Target, a bacterial Uma2 family endonuclease: MKKSTSAKPESASVRATYQDVLDAPPHMVAEIVAGRLYTFPRPSPANAVARSGLGGLLNPSFQYGRGGPGGWWILNEPELHLSEDIVVPDLAGWRRERMPGIPSTAYFTLVPDWVCEVLSPSTRRLDLGGKSEIYARESVRHFWLVDPDARSLEAYALRDAAWLHIDTLFEDASVSLPPCEAGTFNLGDLWPPPAVHKDLPSKVRPRESKSHSEPELAESSK

Starting minibinder, 92 residues: MSLKIELVRLKPLSEDEVEVTIRLPSGEELTVTPEFTDEHNGERSYKVSAEVNLFKLEATAAGPADEIEEVVVKIVLLDGEELFVLLKPDEQ

In silico complex, binder last:
């Protein structure tokens, strides 16, 4: 059979499907929210630092039980299929009692207990809008928003289909927030260090070598 | 206690302004007027931050150029609790 022409009226919504996600360019993150396909570029360096840092700070205590309670799966960029929606939060967590083993599929259908989004200008509206609604509808209990530009973490808990604000922490505050109250980490570890690449004249400090060009510090993300 | 917030009315006033009325669990109605901020890929966004009857709130309305599809409301309640919720216009 020949390929059909695109004759469908624009007024009829065609719901995006998982095949549309699979067909997205491999350098893009693809999501389906309320029947629409969204694609986003790879995150900025600052976003990547925050995502990687948060995973590294939570996993010893919560996934592995080293210096903390264990009992969690905390995963990077899990693809979630929740009802008709497909979303990829920056991080998500499940209590191991609810998910004793991980699925063999490329995606998860079990609702996480915790979700974290690391905000960027291109994703902010969807994260606060359609994605927040999906998480509330599916009864995700805890929702964190990390903003590398504001150097902040906002924690929310689900209450009657709305997101109740628990706390907002800034800069280098000590973090102990639901659902991860049993562990503590320094929020400052989520942000790139300031650009400091001057070989300043030595003062009375330990010598740091400047004999070769040191790599630039990770640039500010924009 | 229930924290249910409802969208009562969403009324375009102009190309750059939309009137939003919400109802709190108390039954009190609050009205604010988000103003156009940006447009990306045919999606327009409107935002306001205001204090209404001692409630501090931020409303972000968004949708295609001829139809607002969602309103995200952040609000500080009188007891100091803050919440946000996505509200959608009724659809038939």
């Amino acid at each position: 059979m020949k390929k059909s022409t695109s004759a469908k009226p624009e007024s009829a919504s065609v719901r995006a499907t998982y095949q549309d996600v699979l067909d997205a360019p491999p350098h893009m993150v693809a999501e389906i929210v309320a029947g629409r396909l969204y694609t986003f570029p790879r995150p900025s360096p600052a976003n990547a630092v925050a995502r990687s840092g948060l995973g590294g700070l939570l996993n010893p205590s919560f996934q592995y039980g080293r210096g903390g309670p264990g009992g969690w799966w905390i995963l990077n960029e899990p693809e979630l299929h929740l009802s008709e929606d497909i979303v990829v939060p920056d991080l998500a967590g499940w209590r191991r009692e609810r998910m004793p083993g991980i699925p063999s599929t490329a995606y998860f259908t079990l609702v996480p207990d915790w979700v974290c989004e690391v905000l960027s200008p291109s994703t902010r509206r969807l994260d606060l809008g359609g994605k927040s609604e999906i998480y509330a509808r599916e009864s995700v209990r805890h929702f964190w928003l990390v903003d590398p530009d504001a150097r902040s973490l906002e924690a929310y808990a689900l209450r009657d289909a709305a997101w109740l604000h628990i706390d907002t922490l800034f800069e280098d505050a000590s973090v102990s927030l639901p659902p991860c109250e049993a562990g503590t980490f320094n929020l400052g570890d989520l942000w790139p260090p300031p650009a400091v690449h001057k070989d300043l004249p030595s003062k009375v400090r330990p010598r740091e070598s400047k004999s070769h060009s040191e790599p630039e510090l990770a640039e500010s993300s924009k | 206690m229930s924290l249910k917030i409802e969208l009562v009315r969403l009324k375009p006033l102009s190309e750059d302004e939309v009137e939003v009325t919400i109802r709190l669990p108390s039954g009190e109605e609050l009205t604010v007027t988000p103003e156009f901020t940006d447009e990306h890929n045919g999606e327009r966004s409107y935002k306001v931050s205001a204090e209404v009857n001692l409630f501090k709130l931020e409303a972000t309305a968004a949708g295609p150029a001829d139809e607002i599809e969602e309103v995200v409301v952040k609000i500080v309640l009188l007891d100091g609790e803050e919440l946000f919720v996505l509200l959608k216009p009724d659809e038939q």

The site combined a target strand, around Ala162 to His165, with a helical stretch from Arg125 to Glu133. The binder's eighth strand paired with that target strand through backbone hydrogen bonds, from binder Glu82 to His165 and from binder Phe84 to Trp163. The Phe84 ring sat against target Ser132, Phe143, Tyr156 and Trp163, while binder Leu86 rested on the helix. Acidic binder residues formed salt bridges with target Arg36 and Arg125.

All structures and effects in this ranked series of variants were computed, with the interface as the basis for comparison, and none was measured. Each round changed the parent sequence, meaning the best binder up to that point, and was judged against it.

Round 1 changed leucine 86 to valine, and the predicted effect was positive. Both side chains lay against target Gly129 and Glu133, but with valine present, binder Glu70 gained a hydrogen bond to the backbone of target Gly130. Valine is shorter and branches at its beta carbon, a shape that suits strands, so it may have let this edge settle more neatly on the helix. Val86 entered the parent sequence.

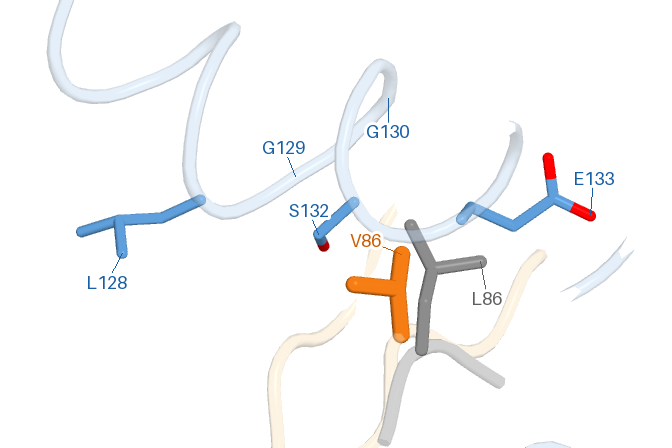
Leucine 86 to valine, with the old side chain in gray, the new one in orange, and target residues including Gly129, Gly130 and Glu133 in blue. Throughout, dashed lines are the polar contacts of just the one model drawn; a bond that most other predictions lack is treated as absent in the text.

Round 2, alanine 62 to arginine in the sixth strand, was expected to hurt badly. Ala62 had only grazed target Arg125, and the variant could not be placed reliably on the target. That left no new contacts to inspect, although repulsion between two long, positively charged side chains was a plausible cause. The change was dropped.

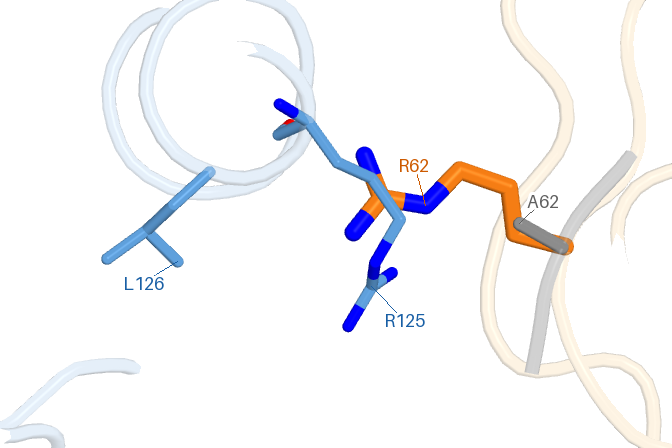
Alanine 62 to arginine, overlaid on the parent's pose near target Arg125 and Leu126.

In round 3, glutamate 70 to tyrosine had a negative predicted effect. From the seventh strand, Glu70 had formed a salt bridge with target Arg125, touched Gly129 and hydrogen bonded to the Gly130 backbone. Tyrosine kept only the Gly129 contact, and its ring apparently could not make up for the carboxylate's polar interactions. Glu70 stayed.

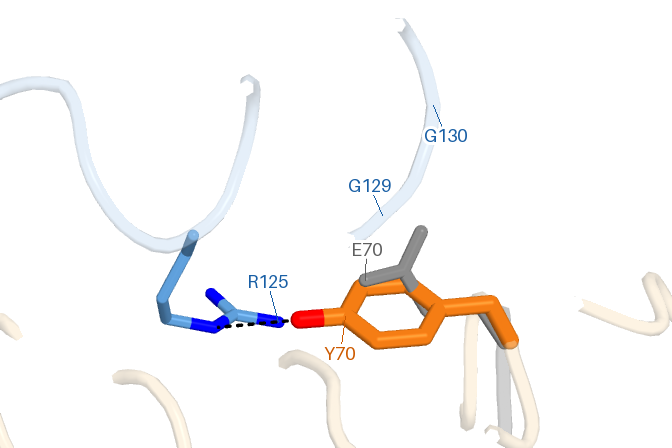
Glutamate 70 to tyrosine, with target Arg125, Gly129 and Gly130.

Round 4 changed phenylalanine 84 to tyrosine, and the predicted effect was strongly negative. Phenylalanine had nestled among target Ser132, Phe143, Tyr156 and Trp163, whereas the tyrosine variant had no dependable binding position. The added hydroxyl may have lacked room or a hydrogen bond partner in this largely aromatic pocket. The parent sequence kept Phe84.

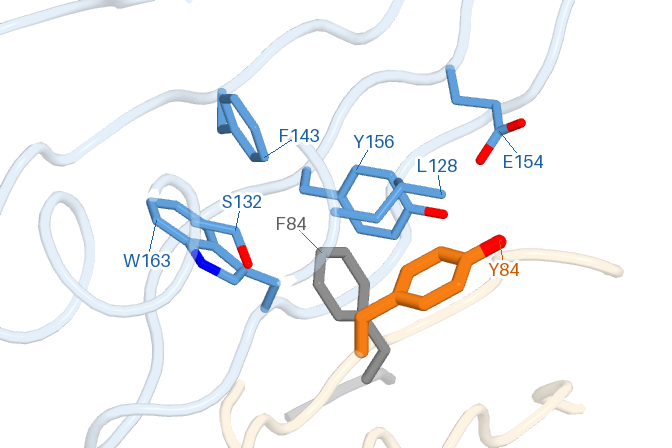
Phenylalanine 84 to tyrosine, superimposed on the parent's pose beside target Ser132, Phe143, Tyr156 and Trp163.

Round 5, alanine 62 to tyrosine, was expected to help. Where alanine had scarcely reached target Arg125, tyrosine lay against it. An aromatic ring offers arginine a broad surface with no competing positive charge, which could explain the contrast with round 2. The binder also shifted: its Leu83 met target Leu164, while its Leu3 lost contact with Arg159, its Glu43 lost a salt bridge to Arg36, and its Glu82 stopped packing against His165. The gain may therefore have involved more than the ring's own contact. Tyr62 was carried forward.

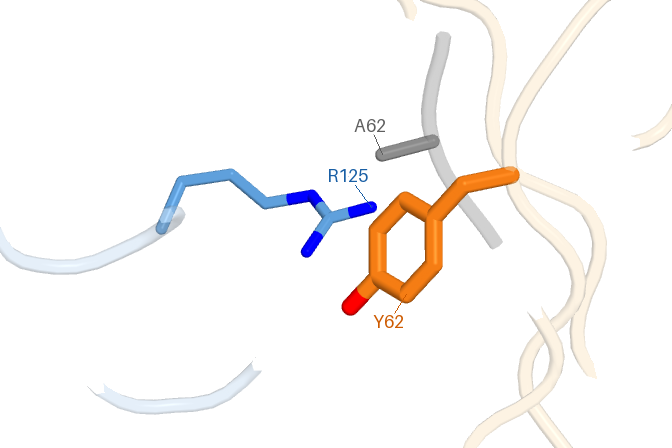
Alanine 62 to tyrosine, beside target Arg125.

In round 6, valine 86 to threonine made little predicted difference. Threonine kept the contacts with target Gly129 and Glu133, and added hydrogen bonds to Ser132 and the backbones of Leu128 and Gly129. The pose moved, with binder Glu70 now packing against target Arg125 and binder Phe84 against Phe143. The new bonds may only have repaid the cost of taking a hydroxyl out of water. Val86 remained.

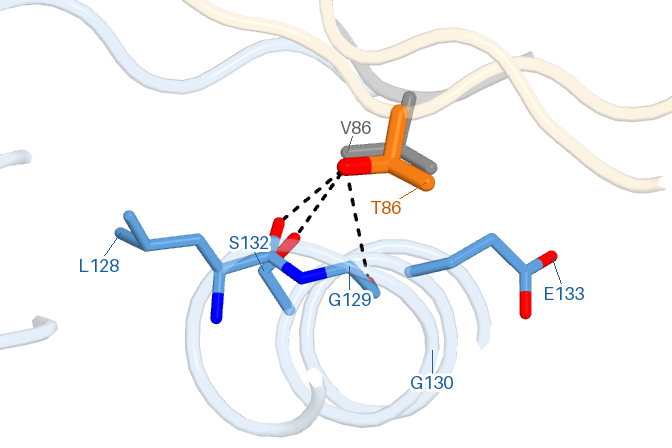
Valine 86 to threonine, with target Leu128, Gly129, Ser132 and Glu133.

Round 7 changed glutamate 70 to serine, which was expected to hurt. In a shifted pose, serine hydrogen bonded to target Arg125, but the salt bridge and the contacts with Gly129 and Gly130 were gone. Together with round 3, this suggested that the position needed glutamate's charge, its reach, or both. Serine was not kept.

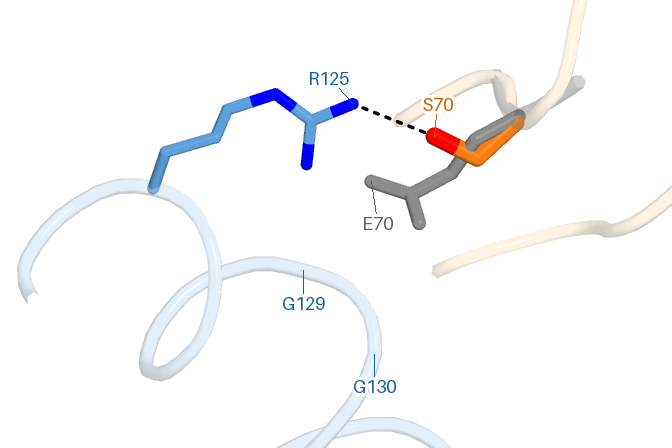
Glutamate 70 to serine, with target Arg125, Gly129 and Gly130.

For round 8, glutamate 15 to aspartate, the predicted effect was roughly neutral. Neither residue made a lasting target contact from this binder loop, so shortening the side chain while keeping its charge probably had little to disturb. The parent sequence stood.

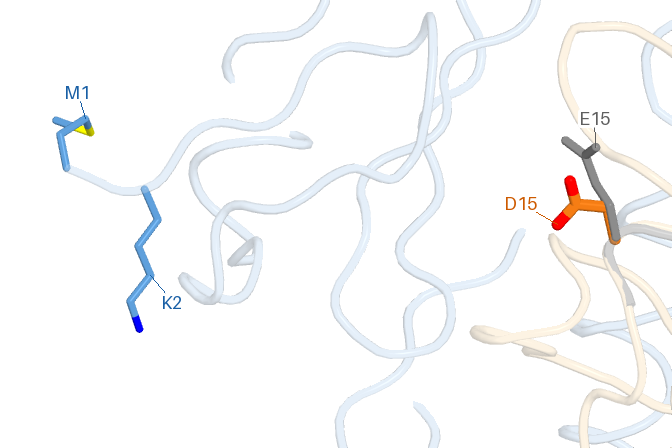
Glutamate 15 to aspartate, with target Met1 and Lys2.

Round 9 combined glutamate 69 to tyrosine with phenylalanine 84 to leucine, and the pair was expected neither to help nor to hurt. In the seventh strand, binder position 69 traded a salt bridge with target Arg36 for a glancing contact with Arg125. Leu84 kept the backbone bond to target Trp163 and the contact with Tyr156, but no longer packed against Ser132 or Trp163.

As the binder repositioned, its Leu3 and Glu82 regained packing with target Arg159 and His165, respectively, and its Glu70 lost the bond to Gly130. The pocket seemed to tolerate a smaller nonpolar residue in this combination, although the two changes could have offset each other. Neither was retained.

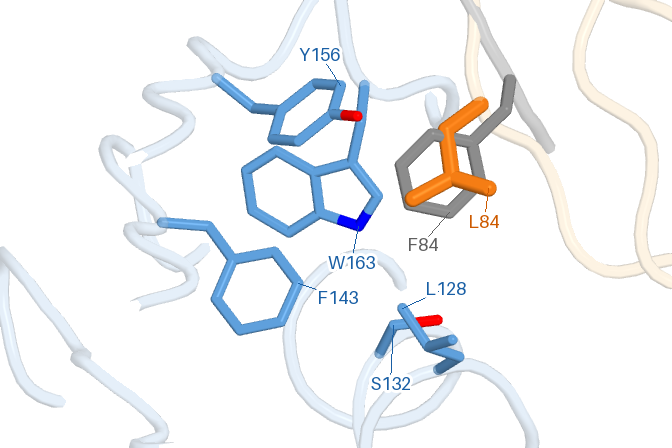
Phenylalanine 84 to leucine, with target Ser132, Phe143, Tyr156 and Trp163.

Round 10 paired leucine 3 to glutamate with glutamate 82 to lysine, for a positive predicted effect. Leu3, in a binder loop, had rested on target Asp160, which Glu3 only brushed. Lys82 preserved the backbone bond to target His165, and binder Phe84 regained its contact with Phe143. Better seating of that ring may have contributed, but the contacts at the changed positions did not explain the gain, and neither change could be credited alone. Both joined the parent sequence.

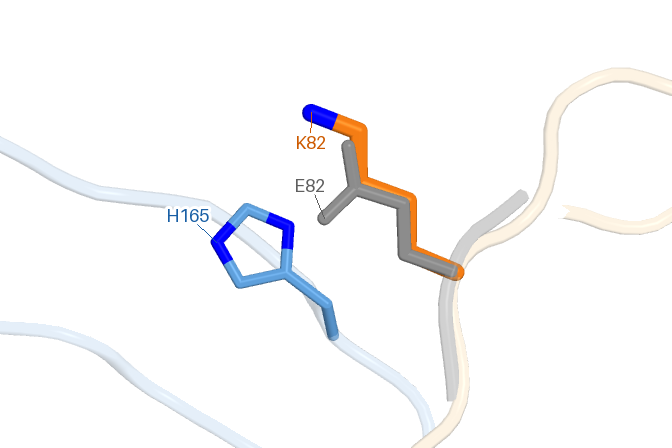
Glutamate 82 to lysine, beside target His165.

In round 11, alanine 61 to glycine and isoleucine 75 to valine were together expected to hurt considerably. These positions, in the sixth and seventh strands, had no consistent target contact before or after. Even so, the pose moved and binder Phe84 lost target Phe143. Each change removed a carbon, and glycine also makes a backbone more flexible, so the pair may have loosened the fold behind the interface. Both were discarded.

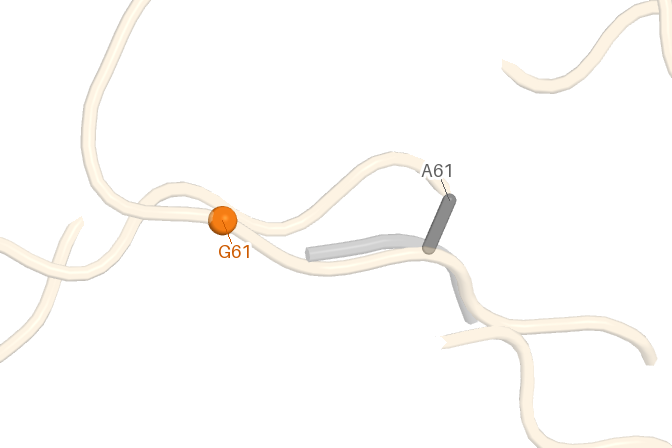
Alanine 61 to glycine, with the old binder overlaid on the new pose and no target residue near enough to draw.

Round 12 changed valine 86 to glutamine, with a large negative predicted effect. Glutamine touched the same target residues as valine, Gly129 and Glu133, so the contacts alone offered no explanation. Since threonine had been tolerated, polarity was unlikely to be the whole reason. A long, flexible amide without beta branching may have fitted poorly so close to the helix. Val86 stayed.

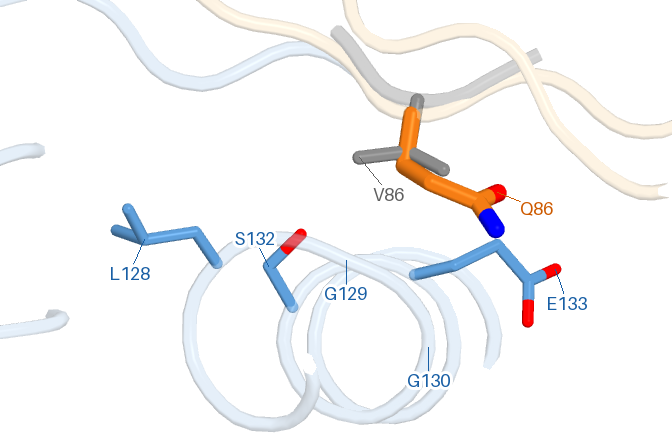
Valine 86 to glutamine, with target Gly129, Ser132 and Glu133.

Round 13, glutamate 69 to glutamine, left the prediction about level. The salt bridge with target Arg36 disappeared, and glutamine found no regular partner. As in round 9, that bridge seemed dispensable, perhaps because water could satisfy both charges nearly as well. The parent sequence kept Glu69.

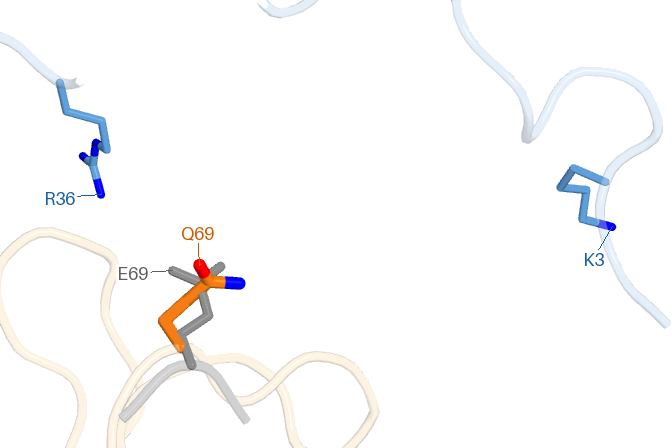
Glutamate 69 to glutamine, with target Lys3 and Arg36.

In round 14, asparagine 41 to methionine had no clear predicted effect. From a binder loop, asparagine had skimmed target Ser4, Thr5 and Ser6, and methionine skimmed only Thr5. Such light contact near the target's N terminus probably contributed little with either side chain. The change was not adopted.

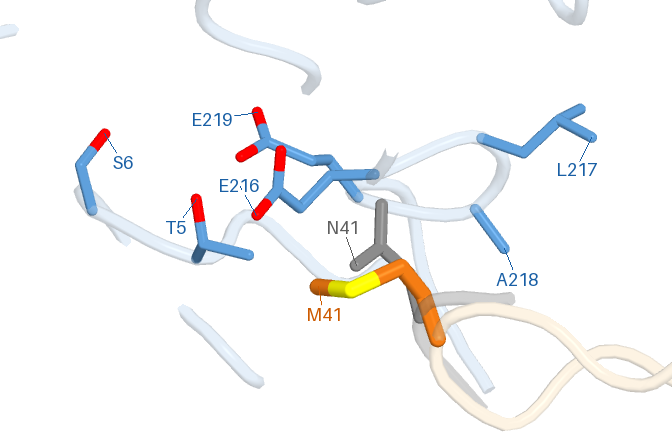
Asparagine 41 to methionine, with target Thr5, Ser6 and Glu216 through Glu219.

Round 15 changed valine 86 to isoleucine, and the predicted effect was close to neutral. Isoleucine kept the contacts with target Gly129 and Glu133 and also reached Ser132. It is the same size as leucine yet performed like valine, which pointed to beta branching as more important than size here. Valine was retained.

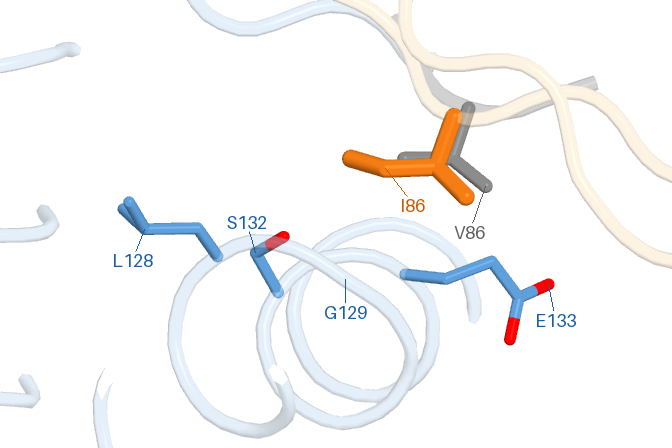
Valine 86 to isoleucine, with target Leu128, Gly129, Ser132 and Glu133.

Round 16, glutamate 67 to glutamine, was expected to make little difference. This binder loop position had no persistent target contact with either residue, so its charge probably mattered little to the interface. The parent sequence was unchanged.

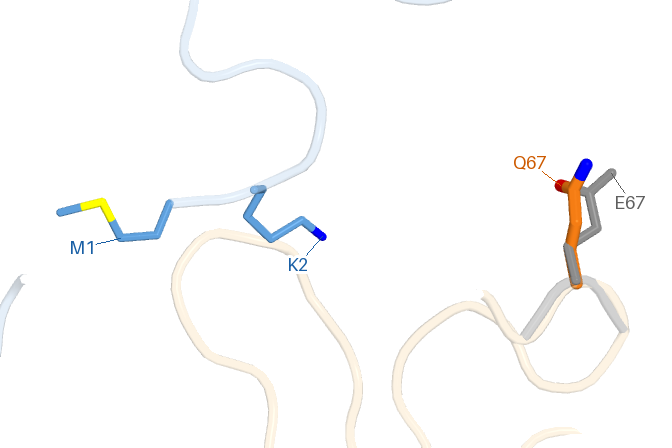
Glutamate 67 to glutamine, with target Met1 and Lys2.

The best design overall came from round 10: MSEKIELVRLKPLSEDEVEVTIRLPSGEELTVTPEFTDEHNGERSYKVSAEVNLFKLEATAYGPADEIEEVVVKIVLLDGEKLFVVLKPDEQ

It carried leucine 3 to glutamate, alanine 62 to tyrosine, glutamate 82 to lysine and leucine 86 to valine. Relative to the start, their combined predicted effect was strongly positive, and the interface was modelled with confidence.

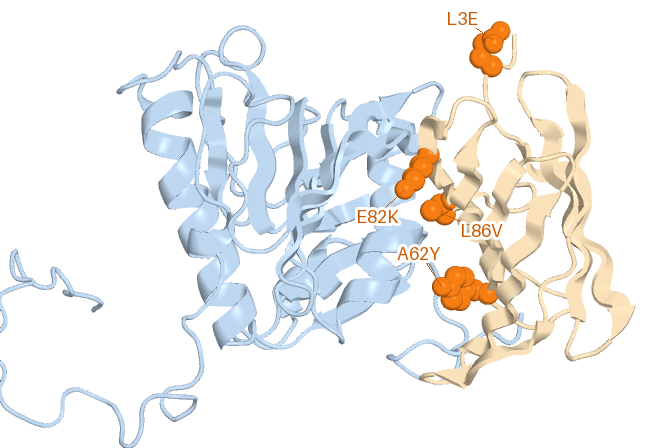
The whole final complex, with the target in pale blue, the binder in pale orange and the side chains that differ from the start as orange spheres.

Against this target, the predictions favored a binder strand paired through its backbone with target Trp163 and His165, with binder Leu83 and Val85 lying against Leu164 and Ala162. Binder position 84 suited a nonpolar side chain in the aromatic pocket: phenylalanine filled it, and leucine was tolerated in one double change. Position 86 suited a beta-branched residue against the target helix, with valine, threonine and isoleucine about equal. Around target Arg125, the favored arrangement was tyrosine at binder position 62 and glutamate at 70, joined in the best design by a salt bridge from binder Glu43. Binder Glu3 and Lys82 were favored as a pair, while the charge at 69 and the loop changes at 15, 41 and 67 mattered little.

On the binder, the predictions argued against arginine at 62, tyrosine at 84, glutamine at 86, giving up the carboxylate at 70, and trimming Ala61 and Ile75 together, even though those two made no consistent contact with the target.